Engineer: A tyrosine sits on a helix of our target, among charged and polar neighbours. The target is an ArnR1-like winged helix-turn-helix domain-containing protein from Nitrososphaeria, and the binder is a nanobody, numbered sequentially along its chain.

The target sequence is MDDFNFANKDVQYLADRLLNKLYIESKGDEWISIPIVPLYNKILEQTTEPPDDLLKKHVLQCLAGEGFIEIDHALEEIHITYEGKRYLNKVPSLS

The starting nanobody is QVQLQESGGGLVQPGGSLRLSCAASGLTDSTYLIGWFRQAPGKEREFVAMIVWSLGIADYADSVKGRFTISRDNGKNTVYLQMDSLKPEDTAVYYCAADEYGGLVDFLPENVDSWGQGTQVTVSS

The two are predicted to dock like this:
């Protein structure tokens, strides 16, 4: 499943940006969970018309559905998965 | 293909303000990263600011954060760069740039699809 690609490129852009920011904030460590709201706030801090909450939630559900993140709903935190890191690099496996 | 037309450059004193405009034509329903790079004499072209056209998400070089504001007007297909608290080191040719998003979130000159002609900004007493 290496063709994560929405017809709506805006949804894809926001998903790609969130996943990349999650990777940076967690330093790629799958065991480090990052709070969702602060993560989005860093992406959107200079935005003049920020995405609404429904779009933000949809992006998270898409990333989780692809297996790129896991969501802790009780803590409202996410962590990146191996597949999420692999997607960001877009490189052949080195096994 | 996206066409870009800059305007608004000029001469201004330190501490002053300018507003650059970039009129874009040929935008489709794709996602576009639109913004500015600048190039001072003897230096490489450097990132200044960008906005995601339809989402309004903005990003800035550290050297301009808090002083410059990027925005867009969907009705006029125009991106604006409001430059406040200008310094002599902001002197450069400012180039509008557009990148049709293809999977790389970074706004890099090698990925730019269309460039404007450039507009001179000079900050001098």
């Amino acid at each position: 499943m290496d063709d994560f690609n929405f017809a709506n490129k805006d949804v894809q852009y926001l998903a790609d940006r969130l996943l990349n920011k999650l990777y940076i904030e967690s330093k790629g460590d799958e065991w480090i969970s990052i709070p969702i709201v602060p993560l989005y706030n860093k992406i959107l801090e200079q935005t003049t018309e920020p995405p609404d909450d429904l779009l933000k939630k949809h992006v998270l559900q898409c990333l989780a559905g692809e297996g790129f993140i896991e969501i802790d709903h009780a803590l409202e935190e996410i962590h990146i998965t191996y597949e999420g890191k692999r997607y960001l690099n877009k490189v052949p496996s080195l096994s | 293909q996206v066409q870009l037309q800059e305007s608004g450059g000029g001469l201004v004193q330190p501490g002053g303000s300018l507003r650059l405009s970039c009129a874009a034509s040929g935008l489709t329903d794709s996602t576009y990263l639109i913004g500015w790079f600048r190039q001072a004499p003897g230096k490489e072209r450097e990132f200044v600011a960008m906005i995601v056209w339809s989402l309004g998400i903005a990003d800035y070089a550290d050297s301009v954060k808090g002083r410059f504001t990027i925005s867009r007007d969907n009705g006029k297909n125009t991106v604006y760069l409001q430059m406040d608290s200008l310094k002599p080191e902001d002197t450069a040719v400012y180039y509008c740039a557009a990148d049709e998003y293809g999977g790389l979130v970074d706004f890099l000159p090698e990925n730019v699809d269309s460039w404007g002609q450039g507009t001179q900004v000079t900050v001098s007493s």

Analyst: That tyrosine is the target's Y13, and the site extends from its helix to a loop around Q46. Every structure and binding effect we discuss is computed, not measured.

Engineer: What does T31I+L55H do?

Analyst: The predicted effect is strongly negative. In the starting design, CDR1's T31 hydrogen-bonds to the target's K9 and D10, while CDR2's L55 packs against D10 and Y13. Isoleucine removes a hydroxyl and histidine makes a greasy contact polar. No reliable pose emerges, and either could be responsible.

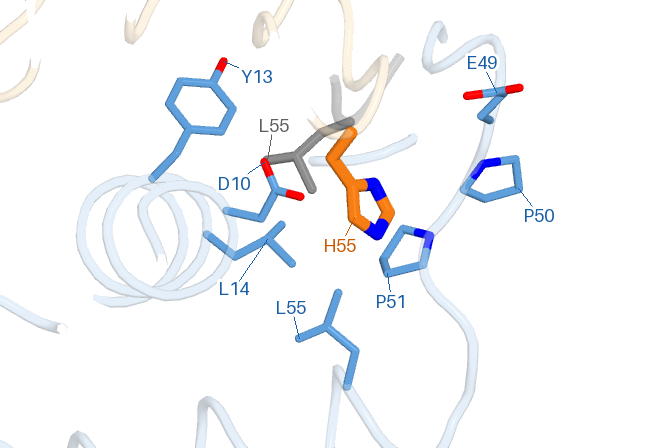
L55H is shown near target D10, Y13 and L14, with the old side chain gray, the new one orange and target residues blue. In every panel, a dashed line is a polar contact in that particular model; the text goes by what most predictions agree on, which may be fewer bonds.

Engineer: And T31A+A58P?

Analyst: This is expected to be a much weaker binder. Alanine cannot make T31's side-chain hydrogen bonds, and proline may strain CDR2 where A58 meets the target's Q46. The complex is too uncertain to show new contacts.

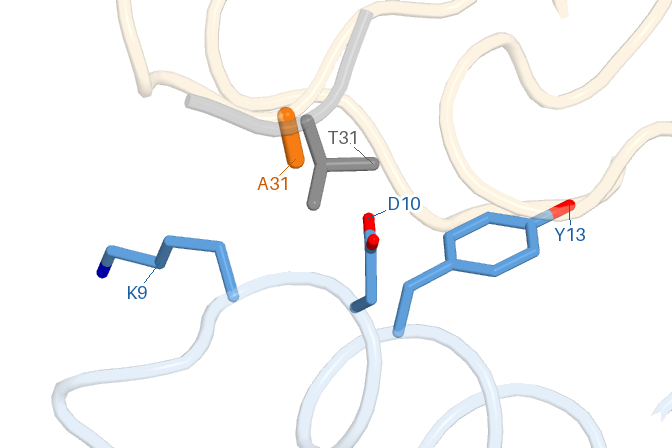
T31A is laid onto the earlier pose beside target K9, D10 and Y13.

Engineer: What about V52M+V105T?

Analyst: The modelled interaction gets far weaker, with no dependable pose. Both valines rest on the target's Y13, and CDR3's V105 also meets D16 and R17. A longer methionine or a more polar threonine might disturb that packing.

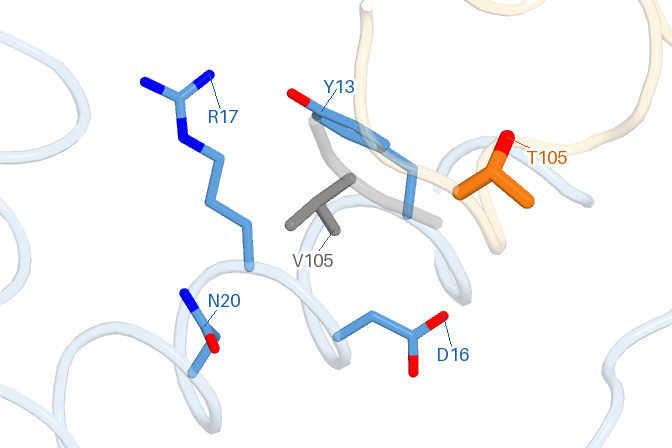
V105T is overlaid on the earlier pose near target Y13, D16 and R17.

Engineer: How does D99Q in CDR3 fare?

Analyst: It is predicted to be helpful, and the design becomes the parent sequence. Neither side chain makes steady target contact, so removing the charge may act indirectly, through loop shape. The binder's L104 now packs on the target's D16 and hydrogen-bonds to it through its backbone, while V105 leaves Y13 and D16.

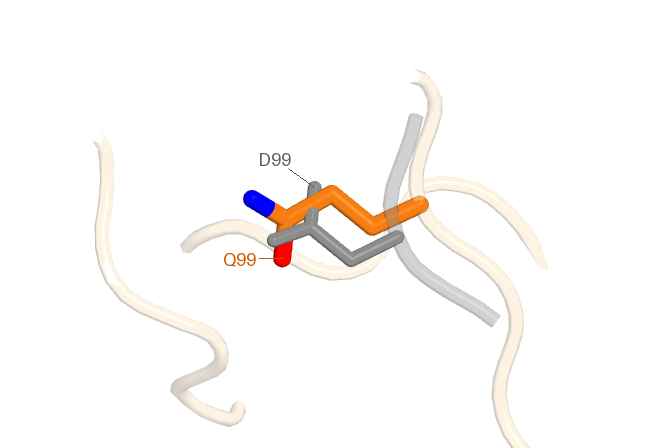
D99Q is shown with no target residue close enough to draw.

Engineer: Suppose we add L104W.

Analyst: The predicted effect is negative, so the parent sequence stays. Tryptophan keeps leucine's backbone bond and its packing on the target's D16, Y87 and L88, and also reaches N20. Elsewhere, the binder's I57 leaves Y13. The contacts don't clearly explain the loss, though the large ring may fit awkwardly.

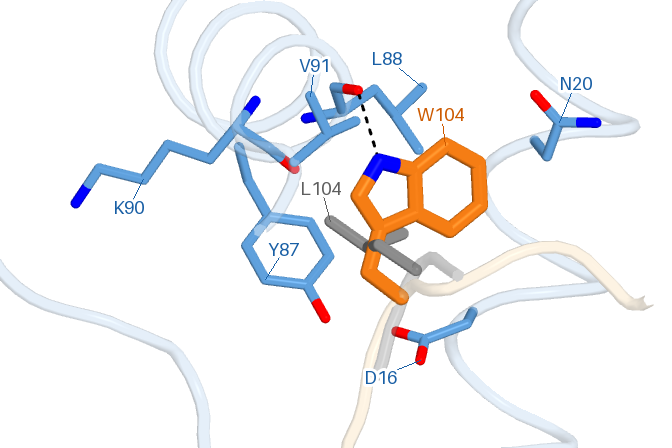
L104W is shown beside target D16, N20, Y87 and L88.

Engineer: What happens with T31Q+D59F?

Analyst: The modelled interaction gets stronger, making this the parent sequence. CDR2's D59 gives up a salt bridge to the target's R17, and phenylalanine instead packs against Y13, L44, Q46 and T47. Q31 keeps contact with K9 but loses threonine's bonds to D10. The pose shifts, bringing the binder's M50 onto Y13. An aromatic ring spanning helix and loop plausibly outweighs the salt bridge, but the two substitutions share the credit.

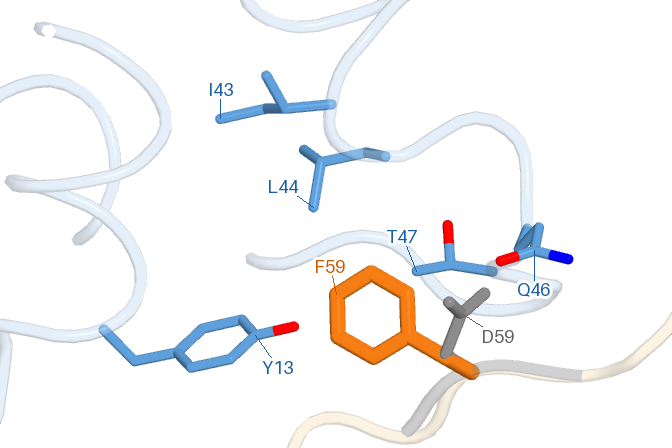
D59F is shown near target Y13, L44, Q46 and T47, with the old binder laid onto the new pose.

Engineer: And L33M in CDR1?

Analyst: That is predicted to be very harmful. Leucine packs against the target's Y13, whereas methionine only grazes it. The binder's M50 also loses Y13, and its S54 and L55 lose packing on D10 and V11. Branched leucine seems to support the surrounding interface in a way flexible methionine cannot.

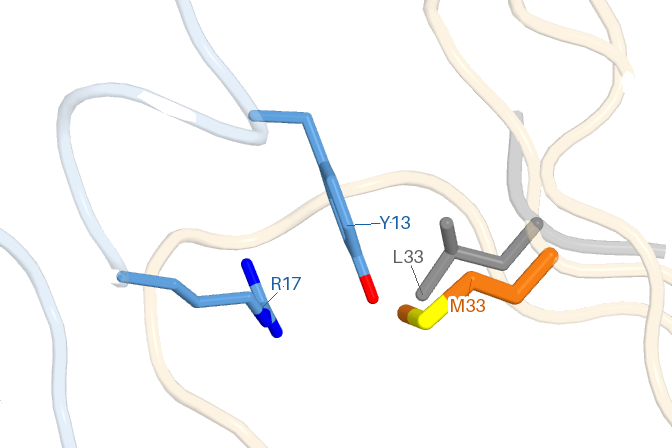
L33M is shown beside target Y13 and R17.

Engineer: What comes of G102E+V105T?

Analyst: We expect a stronger binder, and both CDR3 substitutions enter the parent sequence. G102 was brushing the target's P92, and V105 had come to rest on P92 and L94. Now E102 just reaches Q12 and T105 just reaches Y13, while the binder's Q31 gains a hydrogen bond to D10. Such light contacts explain little, so the loop may simply settle better. V105T is evidently tolerable here, although the setting differs from its pairing with V52M.

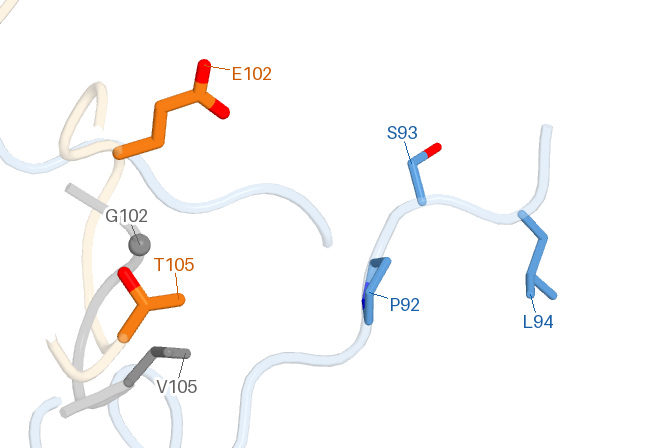
V105T and G102E are shown with target P92, S93 and L94.

Engineer: How about S54K+L104N?

Analyst: The modelled interaction weakens. In CDR2, S54 packs on the target's D10 and bonds to its backbone; lysine exchanges that for a salt bridge. N104 keeps the backbone bond to D16 and adds a hydrogen bond to N20, but loses leucine's packing on D16, Y87 and L88. The new polar contacts apparently don't repay the lost close fit.

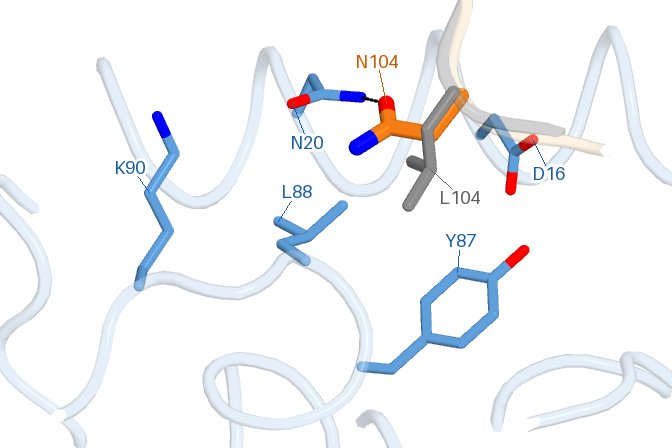
L104N is shown near target D16, N20, Y87 and L88.

Engineer: What does Q31D+Y101M give?

Analyst: A much weaker binder is expected, and no trustworthy pose appears. Q31 hydrogen-bonds to the target's D10, which could repel an aspartate. CDR3's Y101 packs on Q12 and Y13 and hydrogen-bonds to D16, and methionine has neither its ring nor its hydroxyl. Either loss could matter.

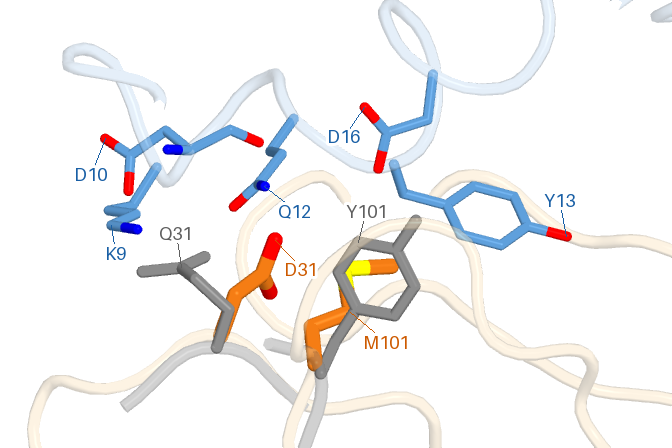
Y101M and Q31D are laid onto the earlier pose near target K9, D10, Q12, Y13 and D16.

Engineer: And L108T+V112I?

Analyst: The pair is predicted to be harmless but no real help, so the parent sequence is unchanged. Neither CDR3 position holds a steady contact with the target, before or after.

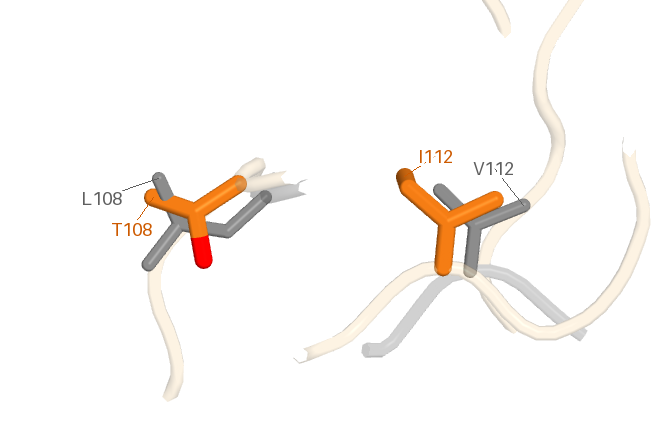
L108T and V112I are shown with no target residue within drawing range.

Engineer: What about S54Y?

Analyst: Its predicted effect is negative. Serine nestles against the target's D10, while tyrosine finds no lasting contact. The binder's Q31 also loses its bond to D10, and its L55 leaves V11. Together with the lysine design, this suggests the position suits a small side chain.

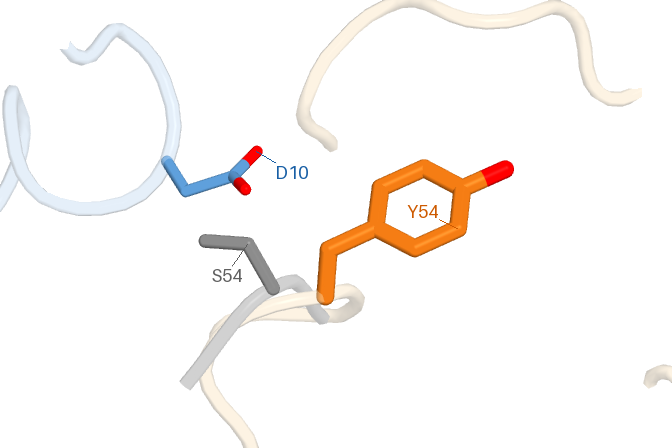
S54Y is shown beside target D10.

Engineer: How does A58L+E102F do?

Analyst: It is predicted to be harmful. Like alanine, L58 only skims the target's Q46 and T47, now also T48. F102 brushes Q12 as glutamate did, plus F4. The contacts offer no clear cause, though both substitutions add hydrophobic surface that probably stays exposed.

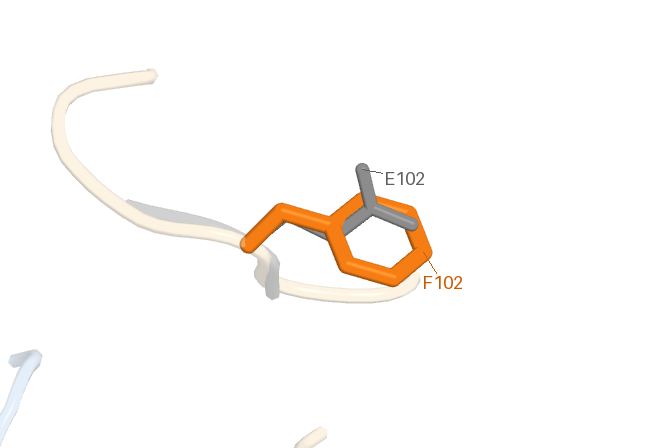
E102F is shown with no target residue near enough to draw.

Engineer: And F59I+D106T?

Analyst: The modelled interaction becomes much weaker. F59 spans the target's Y13, Q46 and T47, but isoleucine packs only on R17, and the binder's M50 loses Y13 too. Position 106 in CDR3 has no steady contact either way. Losing the ring is the likelier cause, though D106T could act indirectly.

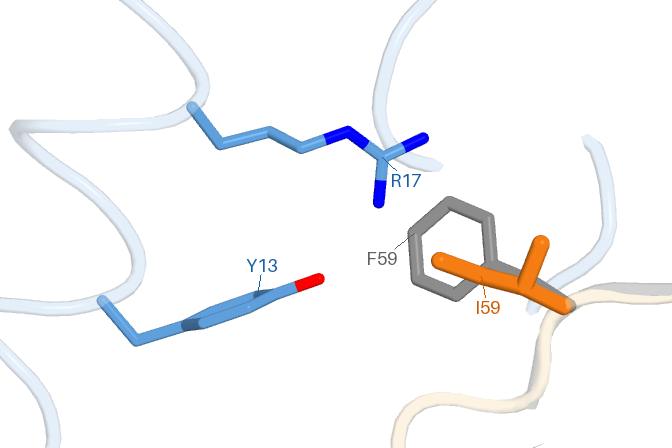
F59I is shown near target Y13 and R17, with the old binder laid onto the new pose.

Engineer: What is the effect of L33F+Y101R?

Analyst: It is strongly negative in the prediction, leaving no credible pose. Both original residues pack on the target's Y13. Phenylalanine may crowd it, and arginine, though it could pair with D16, lacks tyrosine's aromatic ring. We cannot separate the two.

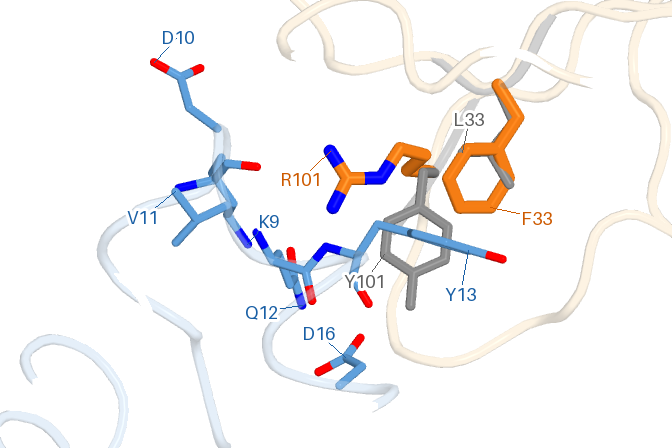
Y101R and L33F are overlaid on the earlier pose near target Q12, Y13 and D16.

Engineer: What about A58T+L104G?

Analyst: This design is expected to bind far more weakly. Threonine turns a faint contact into a hydrogen bond with the target's Q46. Glycine keeps the backbone bond to D16 but loses the packing on D16, Y87 and L88. The pose shifts, and the binder's F59 leaves Q46 and T47. Leucine's side chain may help anchor the whole orientation, although A58T could contribute.

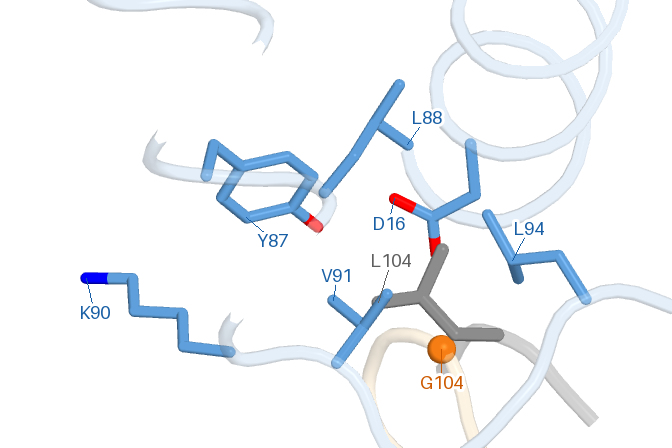
L104G is shown near target D16, Y87 and L88.

Engineer: Which design is best overall?

Analyst: The one carrying T31Q+D59F+D99Q+G102E+V105T. It is predicted to be a much stronger binder than the start, with a confidently modelled interface.

Its sequence is QVQLQESGGGLVQPGGSLRLSCAASGLTDSQYLIGWFRQAPGKEREFVAMIVWSLGIAFYADSVKGRFTISRDNGKNTVYLQMDSLKPEDTAVYYCAAQEYEGLTDFLPENVDSWGQGTQVTVSS

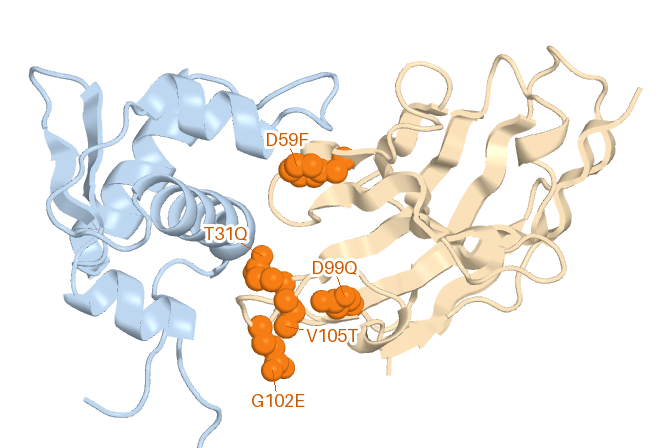
The whole final complex is shown with the target pale blue, the binder pale orange and side chains that differ from the start as orange spheres.

Engineer: So what does this target want from a binder?

Analyst: The predictions favor surrounding the target's Y13 with well-fitted hydrophobic and aromatic side chains: the binder's L33, M50, V52, F59 and Y101. The ring at 59 also reaches the target's Q46 and T47, and framework residues Y60 and K65 add hydrogen bonds along that loop.

Near the target's D10, they favor a neutral hydrogen-bonding residue at binder position 31, a small serine at 54 and leucine at 55. The target's D16 takes hydrogen bonds from Y101 and the backbone of L104, whose medium-sized hydrophobic side chain suits the target's Y87 and L88. Away from direct contact, glutamine is preferred to aspartate at binder position 99.

They argue against methionine at 33, bulk at 54 and tryptophan at 104. Less certainly, because these came in pairs, they discourage removing the rings at 59 and 101 or making 104 tiny or polar. An extra salt bridge or hydrogen bond is a poor predicted trade when it costs close packing.